# Redesigning a nanobody against PemK, one mutant at a time

The target is the bacterial growth inhibitor PemK: MKNFDVCNQEKKEIEQVSPFEFEFNEREIWWCSIGLNIGNEEDGKNTFHERPVLILKKFNKHMTWILPTTSNEKQNIFYHQLFYMHQRFSVILSQLRLISSKRLRRRMVKITERDFISIQNKVILLIKKAEPSM

The starting nanobody, with residues numbered sequentially along the chain: QVQLVESGGGLVQAGASLRLSCAASGSTSGALGGYMGWYRQAPGKQRELVAAISLSDGSTNYADSVKGRFTISRDRAKNMVYLQMNSLKPEDTAVYYCNFESFTIERRRDSWGQGTQVTVSS

Computed backbone of the complex, before any changes:
Amino acid sequence: MKNFDVCNQEKKEIEQVSPFEFEFNEREIWWCSIGLNIGNEEDGKNTFHERPVLILKKFNKHMTWILPTTSNEKQNIFYHQLFYMHQRFSVILSQLRLISSKRLRRRMVKITERDFISIQNKVILLIKKAEPSM
Amino acid sequence: QVQLVESGGGLVQAGASLRLSCAASGSTSGALGGYMGWYRQAPGKQRELVAAISLSDGSTNYADSVKGRFTISRDRAKNMVYLQMNSLKPEDTAVYYCNFESFTIERRRDSWGQGTQVTVSS
Repeated sequence: MKNFDVCNQEKKEIEQVSPFEFEFNEREIWWCSIGLNIGNEEDGKNTFHERPVLILKKFNKHMTWILPTTSNEKQNIFYHQLFYMHQRFSVILSQLRLISSKRLRRRMVKITERDFISIQNKVILLIKKAEPSM
Repeated sequence: QVQLVESGGGLVQAGASLRLSCAASGSTSGALGGYMGWYRQAPGKQRELVAAISLSDGSTNYADSVKGRFTISRDRAKNMVYLQMNSLKPEDTAVYYCNFESFTIERRRDSWGQGTQVTVSS
């Protein structure tokens, strides 16, 4: 059972926080307060409902598209596997989300341009409903 | 577990300089991402950030109240972080804590030192 009332209180706190964090940029992975969400939408993992996310597109200093990460090993067109910080994890391509930068907590790592372009191309393929090239 | 040892605190007069040092030792497995930094707590106040440095790329962040006066730096070889505090004011009086924040894809963790007292007399 998801405790949405605790998550709502966390949202109120996030709204009031002045950012401590450095500027954020595309290709960076950040710990992010994504909260508790509905159904199979990706949730935060710890008591503060946080999860690492990839910055896919920065629109301005306030708004960004992100892709959440997971340690679950799934191999299909909705997942892209990465290896950073001595850990294997996946970016969930299907769970693209707009967030406020107020939700960003800590920068972890910046992925390579090569990995980033690969992720971008796969997201574009999902949008166009084209089958991925083998 | 990471252990943090602060040094360099003391009593100084306003306008003086002081340098705090923090040595990190202990288990470092999996700690490729993270931050080291300094927080302070004055009596009756909440602990606040003073300065932080990213362990991944060396970028820095400072509280507005200390910008231009304090400088954080690191010595990667010695696993040390320093806080150079210039033009000290009585308002800088506090216990200063070294902090190490590490993270993996699964977890964020904090480690704290015991604190060192900085007292700035007028």

Every structure and every outcome below was computed, and no experiment stands behind any of them.

## L32F + G33L + Y35R

Against the target, the L32F + G33L + Y35R mutant was predicted to perform far worse than the baseline, which stayed unchanged. All three positions are in CDR1. In the baseline, the binder's Tyr35 packed against the target's Phe22 and Arg106, and its side chain hydrogen-bonded to the backbone of Arg107. Leu32 and Gly33 made only marginal contacts. The mutant could not be placed reliably, so its new contacts are unknown. One likely problem is charge: Y35R set a positive side chain beside two target arginines.

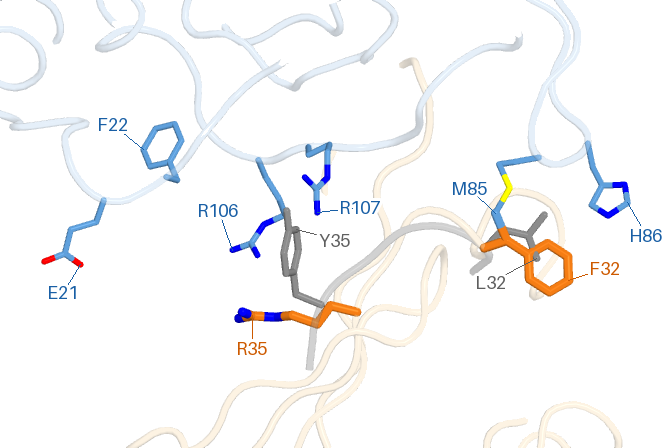
Y35R and L32F near the target's Phe22, Met85, Arg106 and Arg107, with the old side chains in gray, the new ones in orange and the target's residues in blue. These views use one predicted model apiece and draw its polar contacts as dashes; a bond that most other predictions lack is treated as absent in the text.

## S54T + D57R

Introduced into the baseline, S54T + D57R was predicted to produce a large loss in binding, and neither mutation was kept. Both residues sit in CDR2. The binder's Asp57 had formed a salt bridge with the target's Arg107, while Ser54 only grazed that same arginine. No dependable pose emerged for the mutant. D57R replaced an attractive charge with a repulsive one, which probably hurt, though S54T was never tested apart from it.

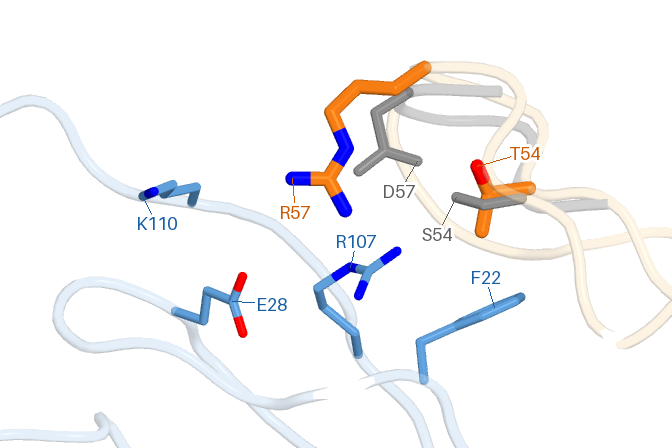
D57R and S54T, laid onto the earlier design's pose, near the target's Arg107.

## T60L + E106K

The predicted annotation for T60L + E106K was affinity-neutral: about the same as the baseline, which was retained. In CDR2, Thr60 had brushed the target's Phe22, and Leu60 held no steady contact. In CDR3, Glu106 had formed a salt bridge with the target's Lys45 and a hydrogen bond to Ser71; Lys106 packed on Gln87 instead. Elsewhere, the binder's Phe103 gained packing on Met85 and Ile105 on Met108, while Asn61 lost Phe20 and Ile105 lost Pro52. The new packing may have offset the lost polar contacts.

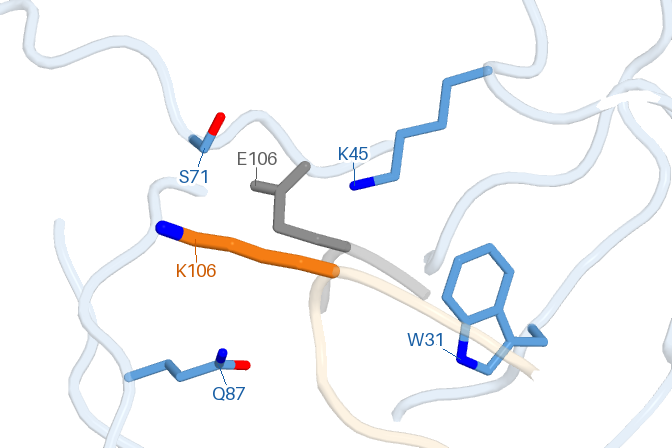
E106K near the target's Lys45, Ser71 and Gln87.

## A52V + I105M

The A52V + I105M mutant was predicted to show stronger binding than the baseline, and both mutations were carried forward. In CDR2, Ala52 had barely met the target's Phe20 and Phe22; the larger Val52 packed on Phe20. In CDR3, Ile105 had packed on Pro52, Gln87 and Phe89. Met105 kept those contacts and added Ile29, Thr69 and Met108, while its backbone still hydrogen-bonded to Lys45 and Gln87. The likely benefit was more nonpolar surface buried against a largely nonpolar patch, but the two mutations were not separated.

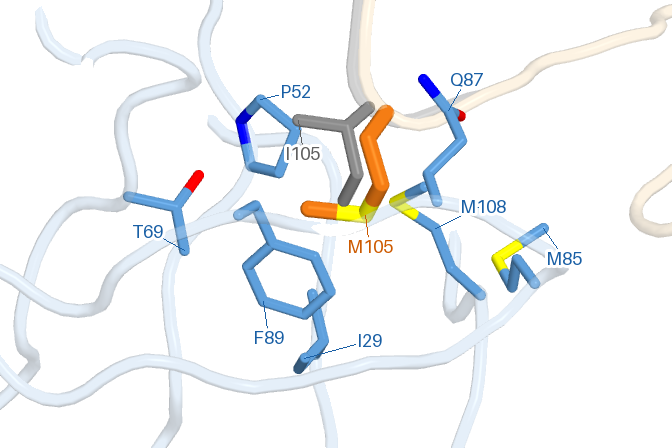
I105M among the target's Ile29, Pro52, Thr69, Phe89 and Met108.

## S59T + R108T

The interaction made by the S59T + R108T mutant was predicted to lose much of its strength against the new baseline, so neither mutation was adopted. In CDR2, the binder's Ser59 had hydrogen-bonded to the target's Arg107. In CDR3, Arg108 had packed on Trp31 and paired with Glu50, with the like charge of Arg105 close by. The mutant's pose was too uncertain to read. Threonine can still hydrogen-bond at both positions, so the known contacts do not settle which change did the damage.

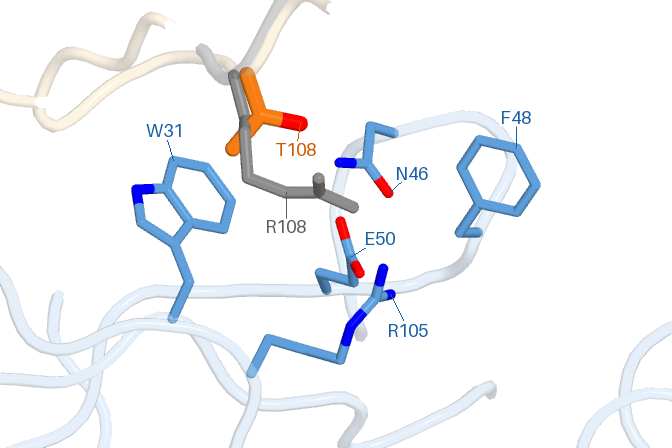
R108T near the target's Trp31, Glu50 and Arg105.

## N61D + E101L + R107K

Against the target, the N61D + E101L + R107K mutant was predicted to perform far worse than the baseline, which remained in place. The binder's Asn61, in CDR2, had packed on the target's Phe20 and Phe22. Glu101, in CDR3, had packed on Arg106 and formed a salt bridge with it, while Arg107 of the binder only skimmed Trp31. The model gave no trustworthy placement for the mutant. Loss of the negative charge at position 101 is a plausible contributor, but three mutations came together.

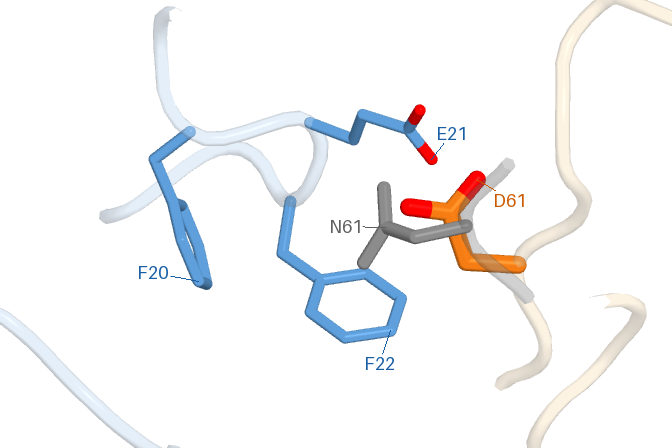
N61D near the target's Phe20, Glu21 and Phe22.

## L32I + E101V

Introduced into the baseline, L32I + E101V was predicted to produce a large loss in binding, and the baseline did not change. By now the binder's Leu32 packed on the target's Met85, and Glu101 still held its salt bridge with Arg106. Again the modelled pose was unreliable. Isoleucine is as greasy as leucine but shaped differently. Valine cannot replace glutamate's charge, so the missing partner for Arg106 may have mattered more, though this pair cannot prove it.

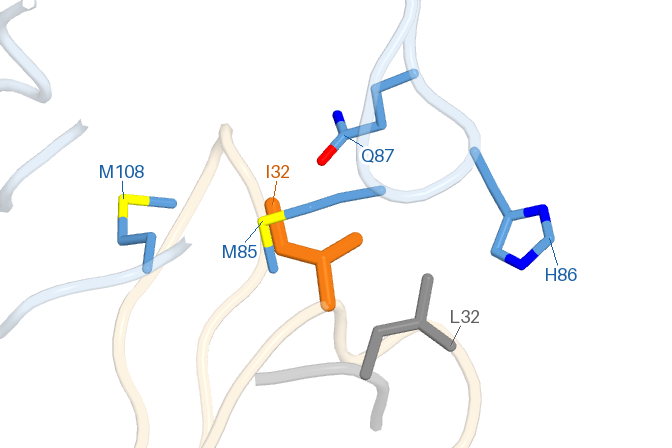
L32I, laid onto the earlier design's pose, near the target's Met85, Gln87 and Met108.

## D57L + E106W

The predicted annotation for D57L + E106W was affinity-reducing, and both mutations were dropped. Leu57 only grazed the target's Arg107, where Asp57 had formed a salt bridge. Trp106 gave up the salt bridge with Lys45 but packed widely, on Lys45, Pro52, Thr69, Thr70, Ser71 and Phe89. Meanwhile the binder lost backbone hydrogen bonds from Thr104 to Trp31 and from Met105 to Lys45 and Gln87. The tryptophan's broad packing apparently did not make up for those lost polar contacts.

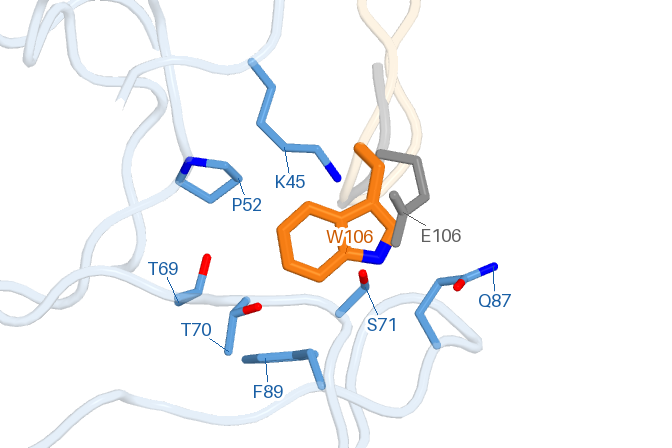
E106W among the target's Lys45, Pro52, Thr69, Ser71 and Phe89.

## Y35F + T104V

The Y35F + T104V mutant was predicted to show far weaker binding than the baseline, which was kept. The binder's Tyr35 had packed on the target's Arg106 and used its side chain to hydrogen-bond to the backbone of Arg107. Thr104, in CDR3, had hydrogen-bonded to Trp31 through its own backbone. No confident pose was available for comparison. Phenylalanine keeps the aromatic ring but lacks tyrosine's hydroxyl, so it could not make that side-chain hydrogen bond; this may explain part of the loss.

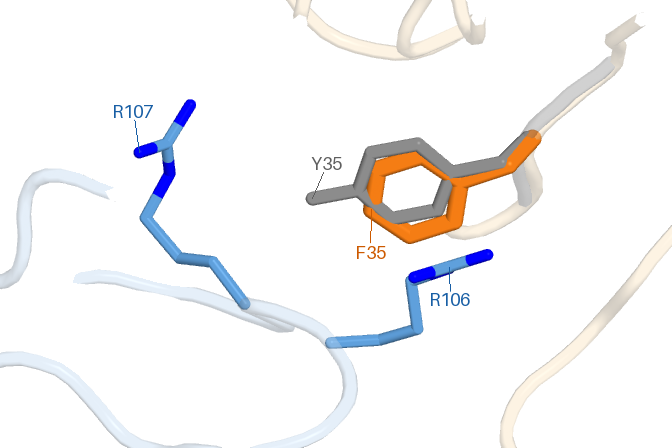
Y35F, laid onto the earlier design's pose, near the target's Arg106 and Arg107.

## D57P + F103L

The interaction made by the D57P + F103L mutant was predicted to lose strength against the baseline, so neither mutation went forward. Pro57 merely touched the target's Arg107, with no salt bridge. In CDR3, Phe103 had packed on Trp31, Arg106 and Met108; Leu103 kept the last two but lost Trp31. The binder's Leu49, a framework residue, and Asn61 also lost their packing on Phe20. Losing both a charge pair and an aromatic side chain beside Trp31 fits the decline, with the shares unknown.

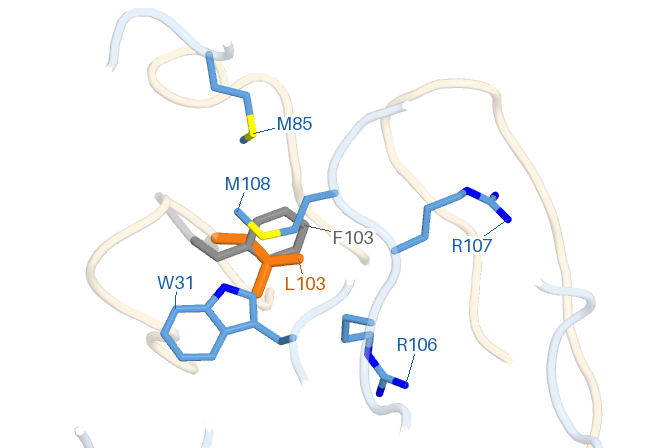
F103L near the target's Trp31, Arg106 and Met108.

## G34I + R107G + R108T

Against the target, the G34I + R107G + R108T mutant was predicted to perform better than the baseline, and all three mutations were carried forward. Ile34, in CDR1, made no steady target contact, just like the glycine before it. In CDR3, Gly107 still only skimmed the target's Trp31. Thr108 kept its packing on Trp31 but lost Arg108's salt bridge with Glu50.

Elsewhere, the backbone of the binder's Gly30 gained a hydrogen bond to Gln87, and Leu32 gained packing on Gln87 and Met108. Glu101 lost packing on Arg106, and Met105 lost Met108. Removing a positive charge near the target's Arg105 may have helped, but R108T had also appeared in a losing pair, so its own effect stays open.

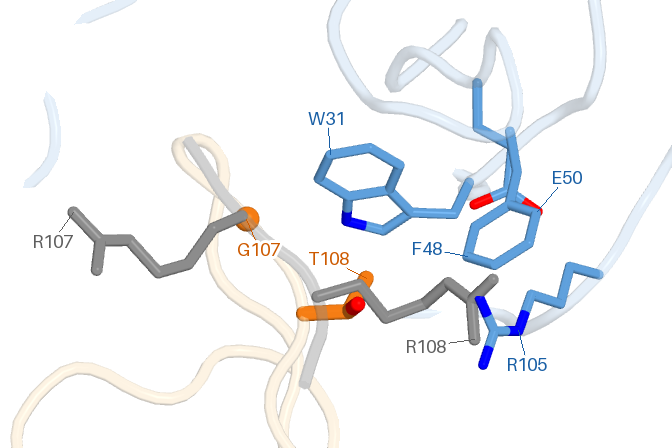
R108T and R107G near the target's Trp31, Glu50 and Arg105.

## A31S + D57V

Introduced into the baseline, A31S + D57V was predicted to produce a large loss in binding, and both mutations were discarded. The binder's Ala31, in CDR1, had only a faint contact with the target's Met85. Asp57 had its salt bridge with Arg107. The new arrangement could not be modelled with confidence. Valine carries no charge to pair with the arginine, which is the simpler explanation, although A31S was not examined alone.

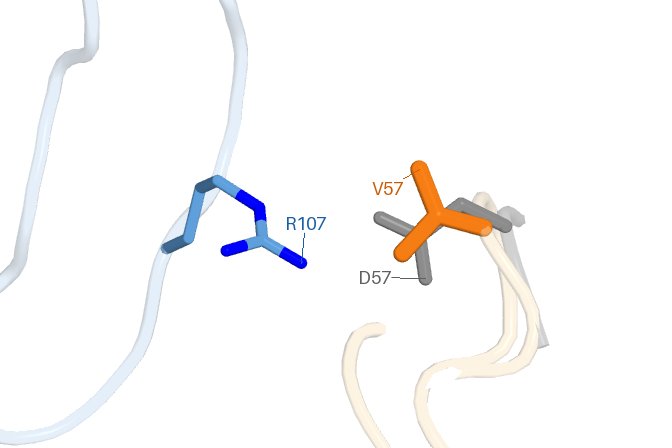
D57V, laid onto the earlier design's pose, near the target's Arg107.

## L32W + S59F

The predicted annotation for L32W + S59F was strongly affinity-reducing, and the baseline stood. Yet Trp32 packed on more of the target than Leu32 had: it kept Met85, Gln87 and Met108 and added Ile29, Pro52 and Phe89. In CDR2, Phe59 packed on Arg107 but lost Ser59's hydrogen bond to it and its packing on Phe22. The binder's Tyr39 gained a hydrogen bond to Arg106, while Phe103 lost Arg105, Met105 lost Ile29, and Thr104 lost its backbone hydrogen bond to Trp31. These contacts do not fully explain so large a drop.

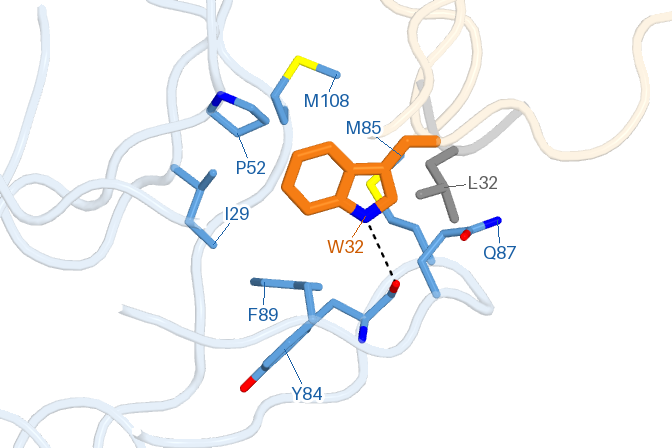
L32W among the target's Ile29, Pro52, Met85, Phe89 and Met108, with the old binder laid onto the new pose.

## G107R + D110Y

The G107R + D110Y mutant was predicted to show stronger binding than the baseline, and both mutations were adopted. G107R restored the arginine of the starting design, and it again only skimmed the target's Trp31. Asp110, late in CDR3, had no steady contact, whereas Tyr110 lightly touched Glu50 and Arg105. The binder's Glu106 gained a hydrogen bond to Ser71, while Ser59 lost packing on Phe22 and Phe103 lost Arg105. These changes are small, and they leave the source of the gain unclear.

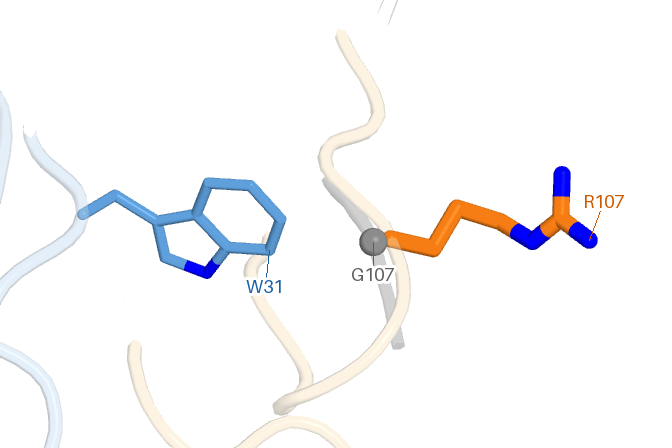
G107R near the target's Trp31.

## A31L + N61D

The interaction made by the A31L + N61D mutant was predicted to lose strength against the baseline, which was left as it was. Leu31 held no steady contact. The binder's Asn61 had packed on the target's Phe20 and Phe22 and hydrogen-bonded through its side chain to the backbone of Glu21; Asp61 kept only Phe22. Gly30 lost its backbone hydrogen bond to Gln87, though Met105 gained packing on Met108. A new negative charge near the target's Glu21 may have been unwelcome.

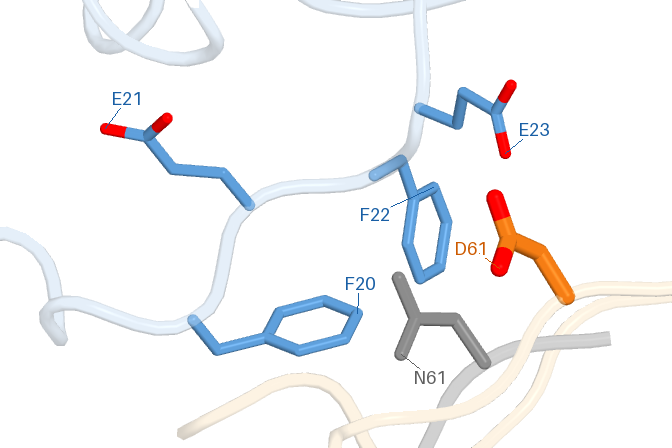
N61D near the target's Phe20, Glu21 and Phe22.

## L32V + Y35L

Against the target, the L32V + Y35L mutant was predicted to perform far worse than the baseline, and neither mutation was retained. The binder's Leu32 had packed on the target's Met85, Gln87 and Met108, and Tyr35 had packed on Arg106 and hydrogen-bonded to the backbone of Arg107. The mutant's pose was not dependable. Leucine cannot supply the side-chain hydrogen bond that tyrosine made, a likely cost, while valine is smaller than leucine.

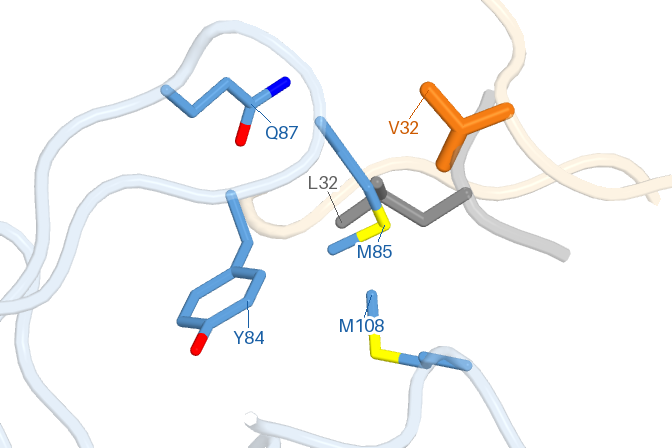
L32V near the target's Met85, Gln87 and Met108.

## The final design

The overall best was the G107R + D110Y mutant, predicted to be far better than the starting design. Relative to that start it carries G34I, A52V, I105M, R108T and D110Y. Confidence in its modelled interface is moderate.

The final sequence: QVQLVESGGGLVQAGASLRLSCAASGSTSGALGIYMGWYRQAPGKQRELVAVISLSDGSTNYADSVKGRFTISRDRAKNMVYLQMNSLKPEDTAVYYCNFESFTMERTRYSWGQGTQVTVSS

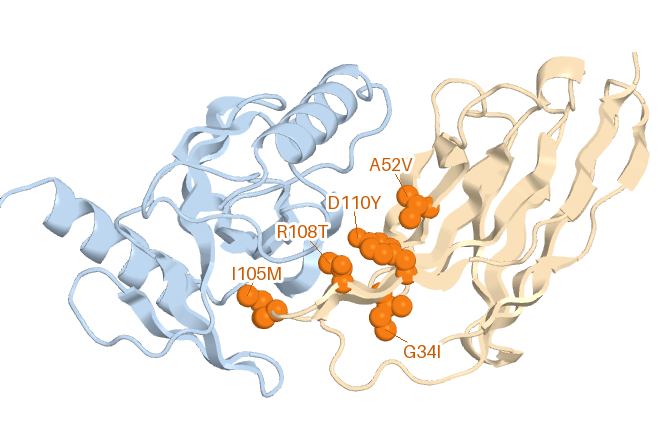
The whole final complex, with the target in pale blue, the binder in pale orange and the side chains that differ from the start as orange spheres.

## What this target wants from a binder

The predictions favor negative charge facing the target's arginines: Asp57 opposite Arg107, and Glu101 opposite Arg105 and Arg106. Every replacement tried at either position came in a losing mutant, though always with other mutations. They also favor Tyr35, which offers both a ring and a hydrogen-bonding side chain; arginine, phenylalanine and leucine there all appeared in large losses.

For the nonpolar patch, the predictions favor Met105 with Phe103 beside it, and Leu32 against Met85, Gln87 and Met108. Val52 arrived in the same gain as Met105, so its share is unknown. Near Phe20 and Phe22, Asn61 looks preferable to aspartate, and Ser59 is best left alone, again on evidence from combined mutations.

Position 106 seems more forgiving: lysine appeared in a neutral pair, tryptophan in a losing one. Thr108 belongs to the best design but also appeared in a losing pair, and position 107 gives no clear preference.

What to avoid, on these predictions, is positive charge at positions 35 and 57, loss of the acids at 57 and 101, and bulk added for its own sake. Tryptophan at 32 or 106 touched more of the target, yet both mutants were predicted to bind less well.